The target is a bacterial DUF86 domain-containing protein.

Target sequence: MFRSNEALFKHIFDEIAFLETEIANMTKEMFLKDEKTQRAFARSIEIIGEAVKNISNDVTAKYSEIPWRNIAGMRDKLIHGYFSIDYEIVWDVAKNIIPKFKSQLTRIMEKEK

Starting minibinder: STPKERSKRLLIIVKLVAAFIEGEEGYETIKQLVKDIRGATEEVVLQMIKDHKEELKNPKTKENEKKAIRIAIKHLKEKLEEVRAQ

Predicted complex (target, then binder):
């Protein structure tokens, strides 16, 4: 039943909206010098991944073309070396991957009204 | 950052694009990522081509990833010609 996932989708869209707002206001070069924003982006990606882990199997099976597992595990791919996060990759994910995921989720929300 | 570090970053992003964005839309994204590489010397671009070619030999690399990597190599070769012409 799709309704049980609405809060998870709301959390995901809230984090995506934050990322979009910040990306519109800065360049990659500015981001790489802004430790506060770097931490916020990594946090947002972590929240998105955690929310996706909790989306019910009936939804993820119905929309299996979406790479749910890759999104859920995305933060781990951003780690460079021991405990450090590669913020260059964080920016590229937020800029290039998250908009596509947003489009996919938007179509699900429209279809499951 | 070193040529090897820059090369590994590009490879990671190319493989993520392959996972999330299928088909021509993903290939166009990879094209733009390569075109947007800033401050690339001949050495950096050659390292990127080398590492992407080595990844094609990795048995753990999925077929969709290999297709994306081949597209990246195509555009990296074009980038190399641009760098050499400067």
């Amino acid at each position: 039943m799709f309704r049980s996932n609405e809060a998870l989708f709301k959390h995901i869209f809230d984090e995506i909206a934050f990322l979009e707002t910040e990306i519109a206001n800065m360049t990659k070069e500015m981001f790489l010098k802004d430790e506060k924003t770097q931490r916020a982006f990594a946090r947002s990606i972590e929240i998105i991944g955690e929310a996706v882990k909790n989306i019910s199997n009936d939804v993820t099976a119905k929309y299996s073309e979406i790479p749910w597992r890759n999104i859920a595990g995305m933060r781990d791919k951003l780690i460079h070396g021991y405990f450090s996060i590669d913020y260059e990759i964080v920016w590229d994910v937020a800029k290039n991957i998250i908009p596509k995921f947003k489009s996919q989720l938007t179509r699900i929300m429209e279809k499951e009204k | 950052s070193t040529p090897k570090e820059r090369s590994k970053r590009l490879l990671i992003i190319v493989k993520l694009v392959a996972a999330f964005i299928e088909g021509e839309e993903g290939y166009e994204t990879i094209k733009q990522l390569v075109k947007d590489i800033r401050g690339a010397t001949e050495e950096v671009v050659l390292q990127m081509i080398k590492d992407h070619k080595e990844e094609l030999k990795n048995p753990k690399t999925k077929e969709n990833e290999k297709k994306a990597i081949r597209i990246a190599i195509k555009h990296l070769k074009e980038k190399l010609e641009e760098v050499r012409a400067q």

The structures here are predicted, and every verdict on binding is computed from them rather than measured.

Trial 1 makes L16N and V17F in the binder's first helix, where L16 grazes the target's K77, V93 and I97, and V17 grazes I97. There is reason to expect that the pair makes binding much weaker. No reliable bound structure emerges. Polar asparagine may suit this greasy patch poorly, but the starting design remains the running best without either mutation being singled out.

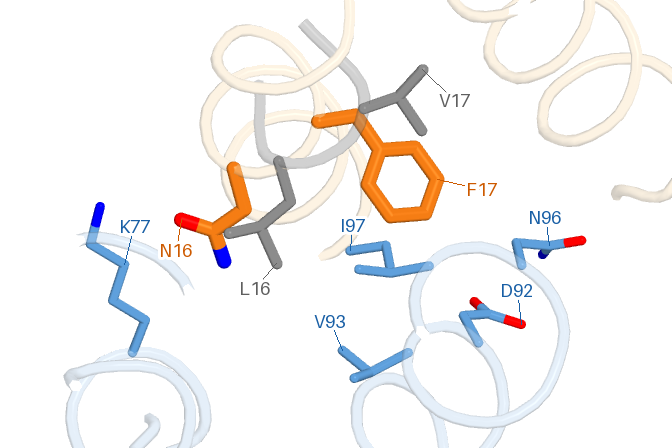
L16N and V17F near the target's K77, V93 and I97, with old side chains in gray, new ones in orange and target residues in blue. Here and below, any dashes link polar atoms that lie close in one sampled model; the discussion ignores those that don't recur across predictions.

Trial 2 combines L16I with I13M, replacing an isoleucine that rests against the target's D92. Judged against the running best, this variant's predicted hold is firmer. M13 reaches the target's V93 as well as D92, I16 settles against K77 and I97, and the binder's K8 meets the target's H80. Reshaping these side chains while keeping them hydrophobic probably improves the fit. Both mutations are carried forward.

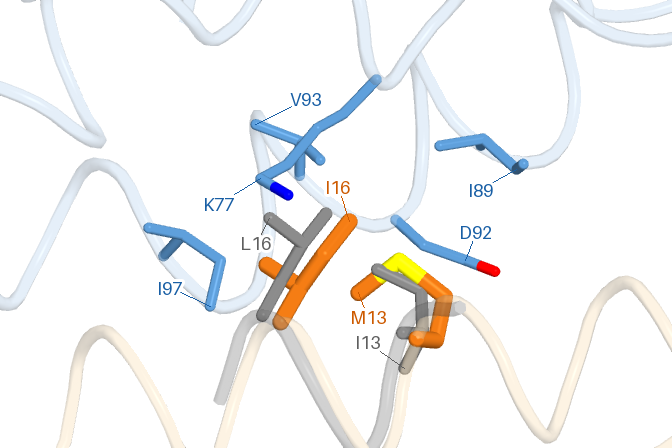
I13M and L16I with the target's K77, D92, V93 and I97.

Trial 3 pairs V17Y with K67I. V17 only brushes the target's I97, and K67, in the binder's fourth helix, has no lasting contact. The predicted verdict for binding is severe impairment. Y17 lies against I97 and hydrogen-bonds to the target's N96, but the binder shifts, and I67 stays off the interface. A new hydrogen bond evidently does not guarantee a better complex.

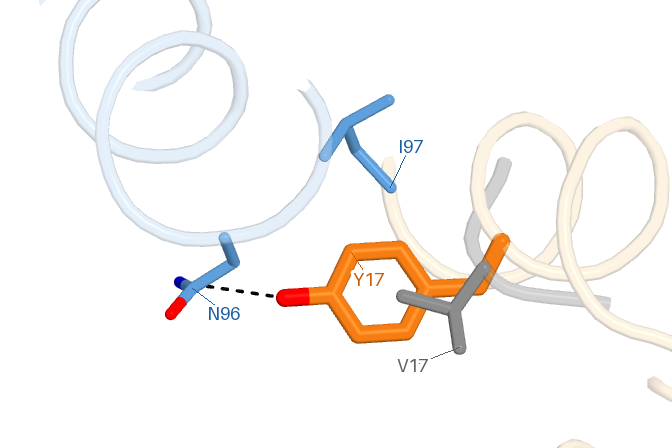
V17Y beside the target's N96 and I97.

Trial 4 tries V17Y with T29R, at a second-helix position that touches the target's N96. Binding is expected to be weaker. R29 keeps that contact, while Y17 meets the target's I97 and hydrogen-bonds to D92. The binder moves again, and its R9 leaves the target's E88, which may offset the local gain.

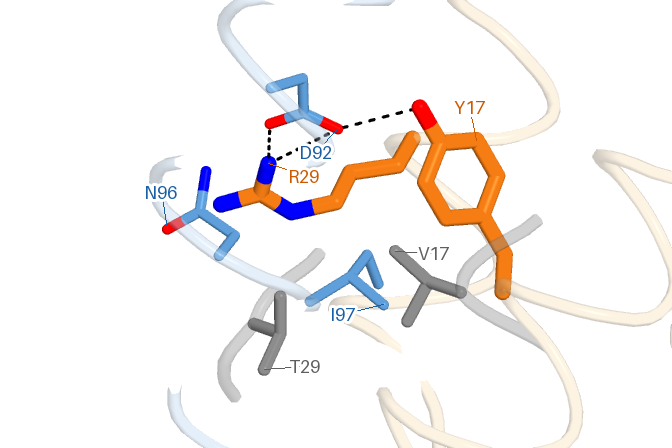
V17Y and T29R with the target's D92, N96 and I97.

Trial 5 joins V17Y to S1M, at the binder's tip, where serine skims the target's E88. Against the running best, the modelled hold is much looser. M1 finds the target's H80 and Y17 hydrogen-bonds to N96, but the binding position changes. Despite new contacts elsewhere, the binder's K8, I12 and F20 lose the target's H80, I89 and N70, respectively, which looks like a poor exchange.

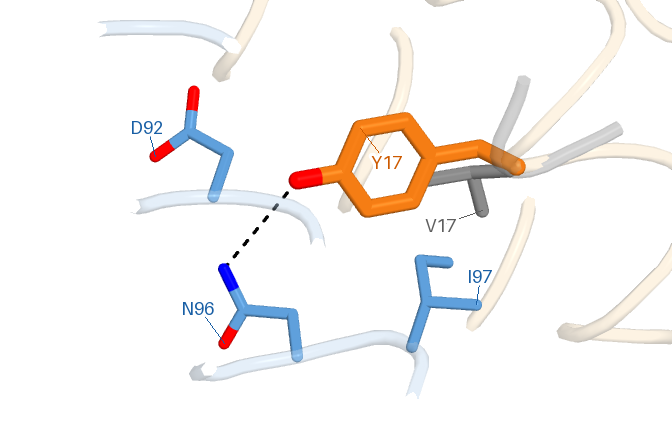
V17Y near the target's D92, N96 and I97.

Trial 6 combines V17Y with R6E, reversing the charge of a binder residue that has no stable contact. The computed verdict is impairment. Y17 hydrogen-bonds to the target's D92 and N96, and the binder's A19 gains N70, while M13 loses V93. These contacts do not explain the decline, though E6 might be unfavorable at a distance from the target's acidic D86 and E88.

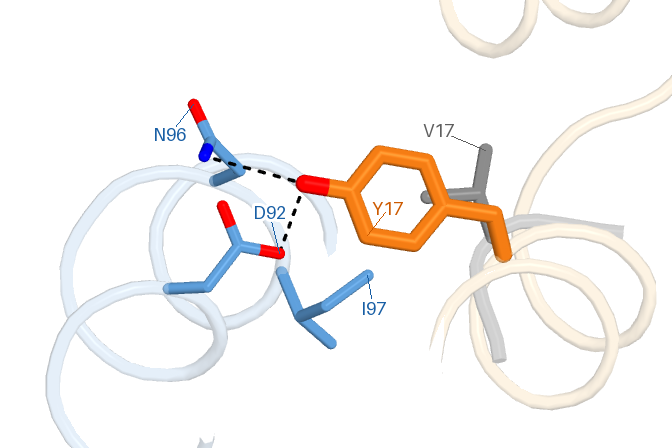
V17Y among the target's D92, N96 and I97.

Trial 7 makes K15F and K67I, replacing binder lysines that do not consistently touch the target. There is reason to expect far weaker binding. The complex cannot be placed with confidence. Swapping charges for greasy groups might disturb the binder itself, but there are no contacts to interpret.

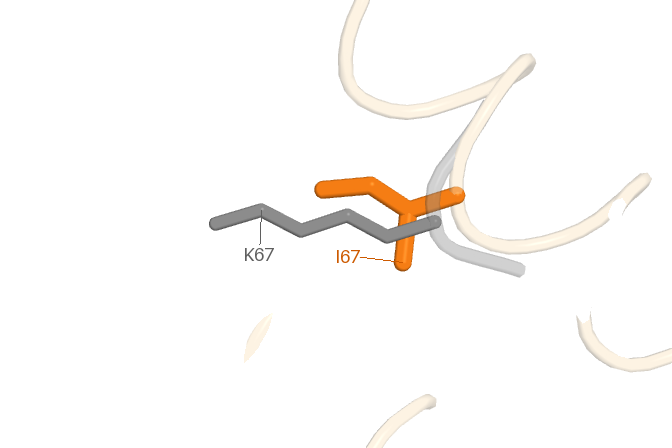
K67I, with the variant laid onto the earlier design's pose and no target residue close enough to draw.

Trial 8 introduces R9S and V17W. V17 lightly touches the target's I97, while R9 lies against D86, E88 and I89 and forms a salt bridge with D86. Compared with the running best, the predicted grip is far looser. S9 retains only I89. W17 hydrogen-bonds to the target's D92 and spreads over N96, I97 and K100, but the binder shifts and its F20 loses the target's N70 and M74. The missing charge pair and the bulky tryptophan could each contribute.

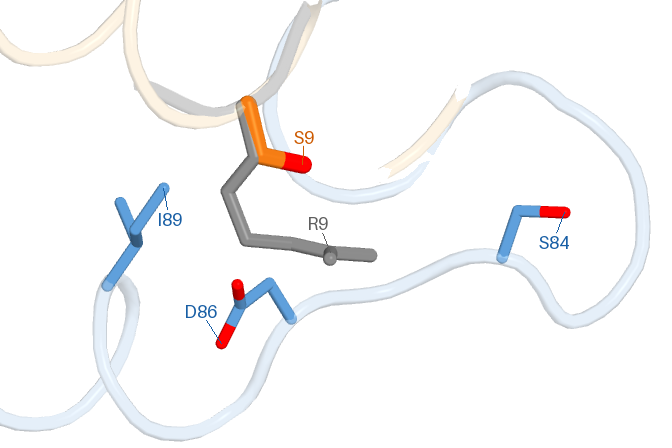
R9S near the target's S84, D86 and I89, with the old binder laid onto the new pose.

Trial 9 couples V17Y with I21F, in the loop after the first helix, where isoleucine leans on the target's K100. The predicted verdict is a large improvement. F21 covers the target's I97 as well as K100, and Y17 rests on D92 and I97 while hydrogen-bonding to D92 and N96. The binder's I16 gains the target's M74 and A19 gains N70, though M13 loses V93.

Y17 made the same hydrogen bonds in trial 6 without a net gain, so the partner mutation appears to matter. The rings may work together to bury the target's I97. Both are carried forward into the new running best.

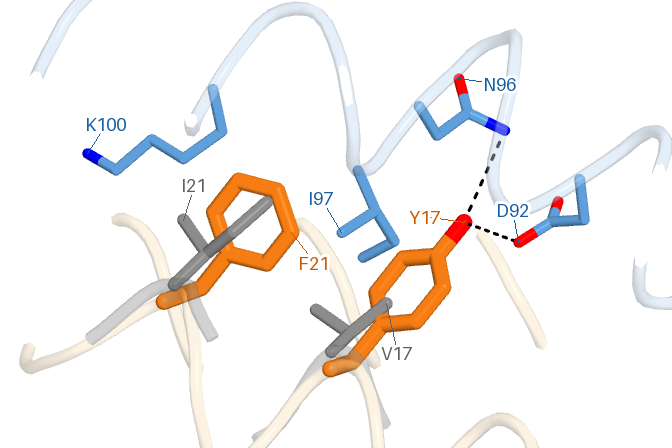
I21F and V17Y with the target's D92, N96, I97 and K100.

Trial 10 makes K8Y and Y17F. K8 touches the target's H80, and Y17 supplies the hydrogen bonds to D92 and N96. Much weaker binding is expected. Y8 still meets H80, but F17, lacking a hydroxyl, keeps only I97. Other contacts rearrange, with the binder's I16 losing the target's M74. The hydroxyl probably helps position the helix, although K8Y may share the blame.

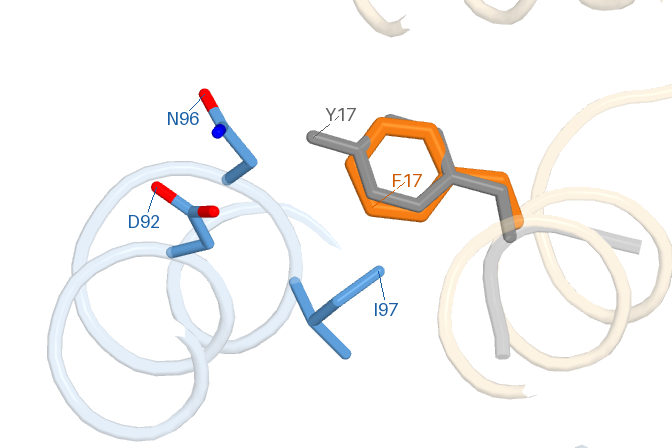
Y17F beside the target's D92, N96 and I97.

Trial 11 pairs Y17F with F21L, replacing the ring that covers the target's I97 and K100. Judged against the running best, the computed hold is much looser. F17 touches the target's D92, N96 and I97 without hydrogen bonding, L21 makes no lasting contact, and the binder's F20 loses N70 and M74. Hydrophobicity alone seems insufficient here.

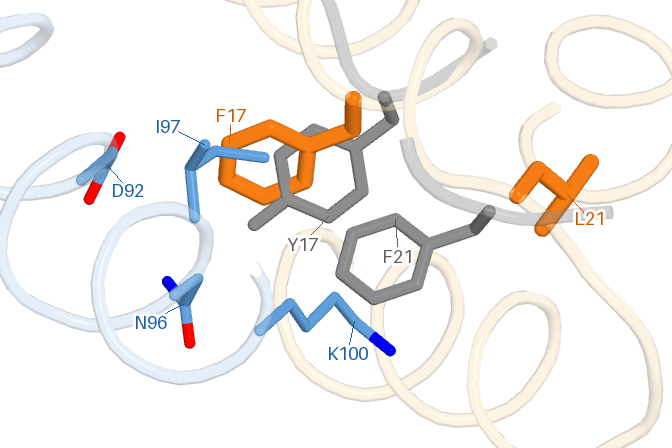
Y17F and F21L with the target's D92, N96, I97 and K100.

Trial 12 combines Y17S with F20E. Y17 engages the target's D92, N96 and I97, while F20 nestles among P67, N70, I71, M74 and I97. If both are introduced, the predicted verdict is severe impairment. No dependable bound arrangement is found. Serine is probably too short to stand in for tyrosine, and glutamate would bring a charge into a largely nonpolar site.

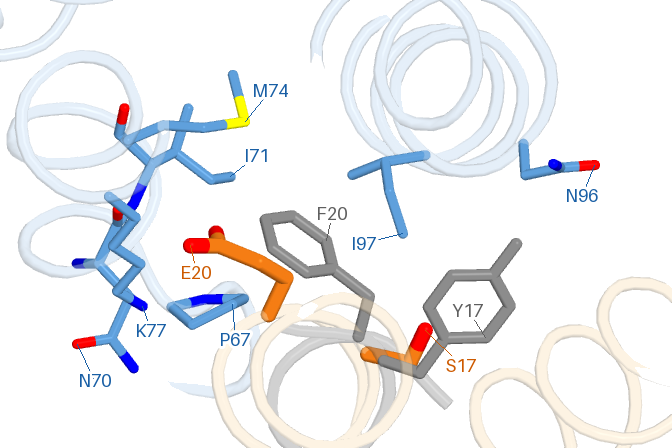
F20E and Y17S near the target's P67, N70, I71, M74, N96 and I97.

Trial 13 makes A19K and F20Y, changing the alanine that touches the target's N70 and the ring in that nonpolar site. There is reason to expect much weaker binding. K19 makes a backbone hydrogen bond with N70 but brings its positive charge close to the target's K77. Y20 lacks the N70 and M74 contacts, and the binder's I16 loses M74 and I97. Charge repulsion and a poorly accommodated hydroxyl are both plausible causes.

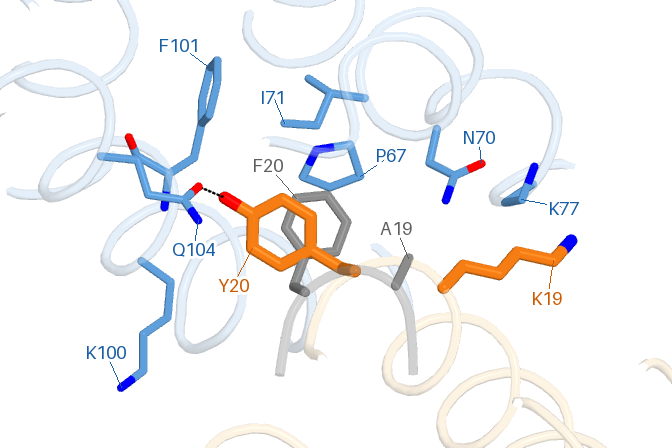
F20Y and A19K with the target's P67, N70, I71 and K77.

Trial 14 introduces I12L and F21W. I12 sits against the target's H80 and I89, and F21 against I97 and K100. The modelled hold is far looser than that of the running best. W21 adds the target's N96, but the binder is displaced: L12 now faces N70, M74, K77 and L78, and R9 gives up its salt bridge with D86. The original seating may depend on side-chain shape at either position.

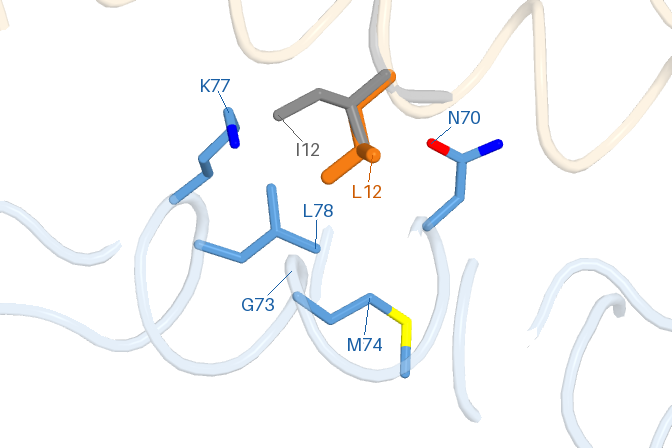
I12L near the target's N70, M74, K77 and L78, with the old binder laid onto the new pose.

Trial 15 makes E5D and M13N. E5 skims the target's H80, and M13 lies against I89 and D92. The computed verdict is a large impairment. D5 loses contact, N13 only grazes its neighbors, and the binder's Y17 no longer hydrogen-bonds to D92. A longer, nonpolar residue at 13 may support the interactions one helical turn away.

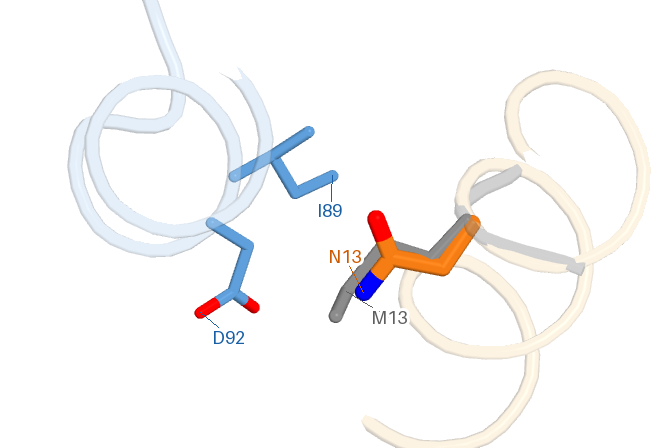
M13N beside the target's I89 and D92.

Trial 16 reverses charges with K8E and R9D, where K8 meets the target's H80 and R9 pairs with D86. Binding is expected to become far weaker. Both new acids form salt bridges with the target's K77, and the binder moves, pulling I12 off the target's I89 and M13 off D92. The new charges seem to draw the helix toward a different partner at the expense of its packing.

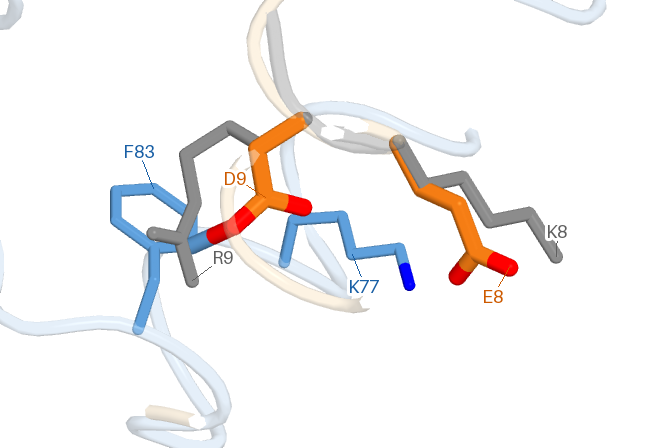
R9D and K8E near the target's K77 and F83, with the old binder laid onto the new pose.

Trial 17 combines I16R and Y17H. I16 contacts the target's M74, K77 and I97, and Y17 hydrogen-bonds to D92 and N96. Against the running best, the predicted hold is much looser. R16 trades M74 for V93, while H17 keeps the hydrogen bond to D92 but not to N96. The binder's F20 and F21 also lose contacts. Arginine is probably a poor match for a greasy patch bordered by a lysine.

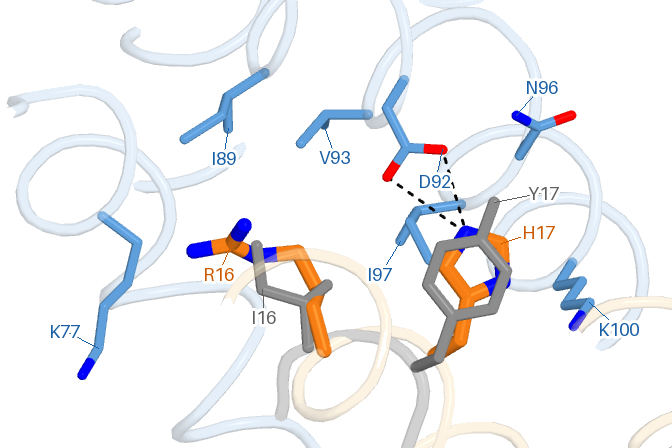
I16R and Y17H with the target's K77, D92, V93, N96 and I97.

Trial 18 makes E5S and F21I, replacing a light touch on the target's H80 and the ring against I97 and K100. The predicted verdict is severe impairment. Neither new residue holds a contact, the binder's I16 loses the target's K77, and F20 loses N70 and M74. Although E5S cannot be cleared, the resemblance to trial 11 suggests that F21 helps seat its neighbors.

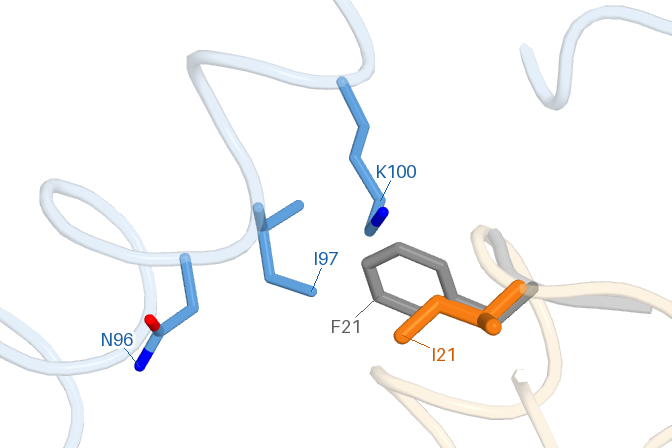
F21I near the target's N96, I97 and K100.

The best design overall comes from trial 9 and carries I13M, L16I, V17Y and I21F. It is predicted to bind far better than the start, with a confidently modelled interface.

Final sequence: STPKERSKRLLIMVKIYAAFFEGEEGYETIKQLVKDIRGATEEVVLQMIKDHKEELKNPKTKENEKKAIRIAIKHLKEKLEEVRAQ

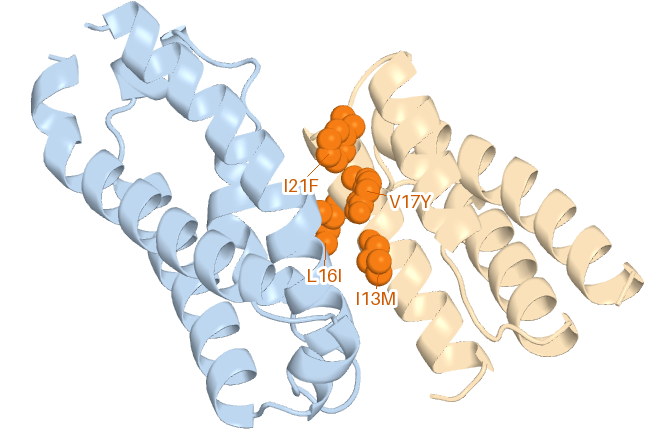
The whole final complex, with the target in pale blue, the binder in pale orange and side chains that differ from the start as orange spheres.

Against this target, the predictions favor a helix with a hydrophobic stripe: binder I12 and M13 near the target's I89, I16 against M74, K77 and I97, and F20 in the site lined by P67, I71 and M74. They favor tyrosine at binder position 17, hydrogen-bonding to the target's D92 and N96, together with phenylalanine at 21 over I97 and K100. Complementary charges flank the stripe, with binder R9 paired to the target's D86 and binder E25 to its K100.

The predictions disfavor variants with polar or charged residues at binder positions 13, 16 and 20, acids at 8 and 9, lysine at 19 beside the target's K77, or aliphatic replacements for F21. Because mutations came in pairs, these preferences are inferences. Throughout, the favored changes add contacts while keeping the helix in place, and no variant that shifts it comes out ahead.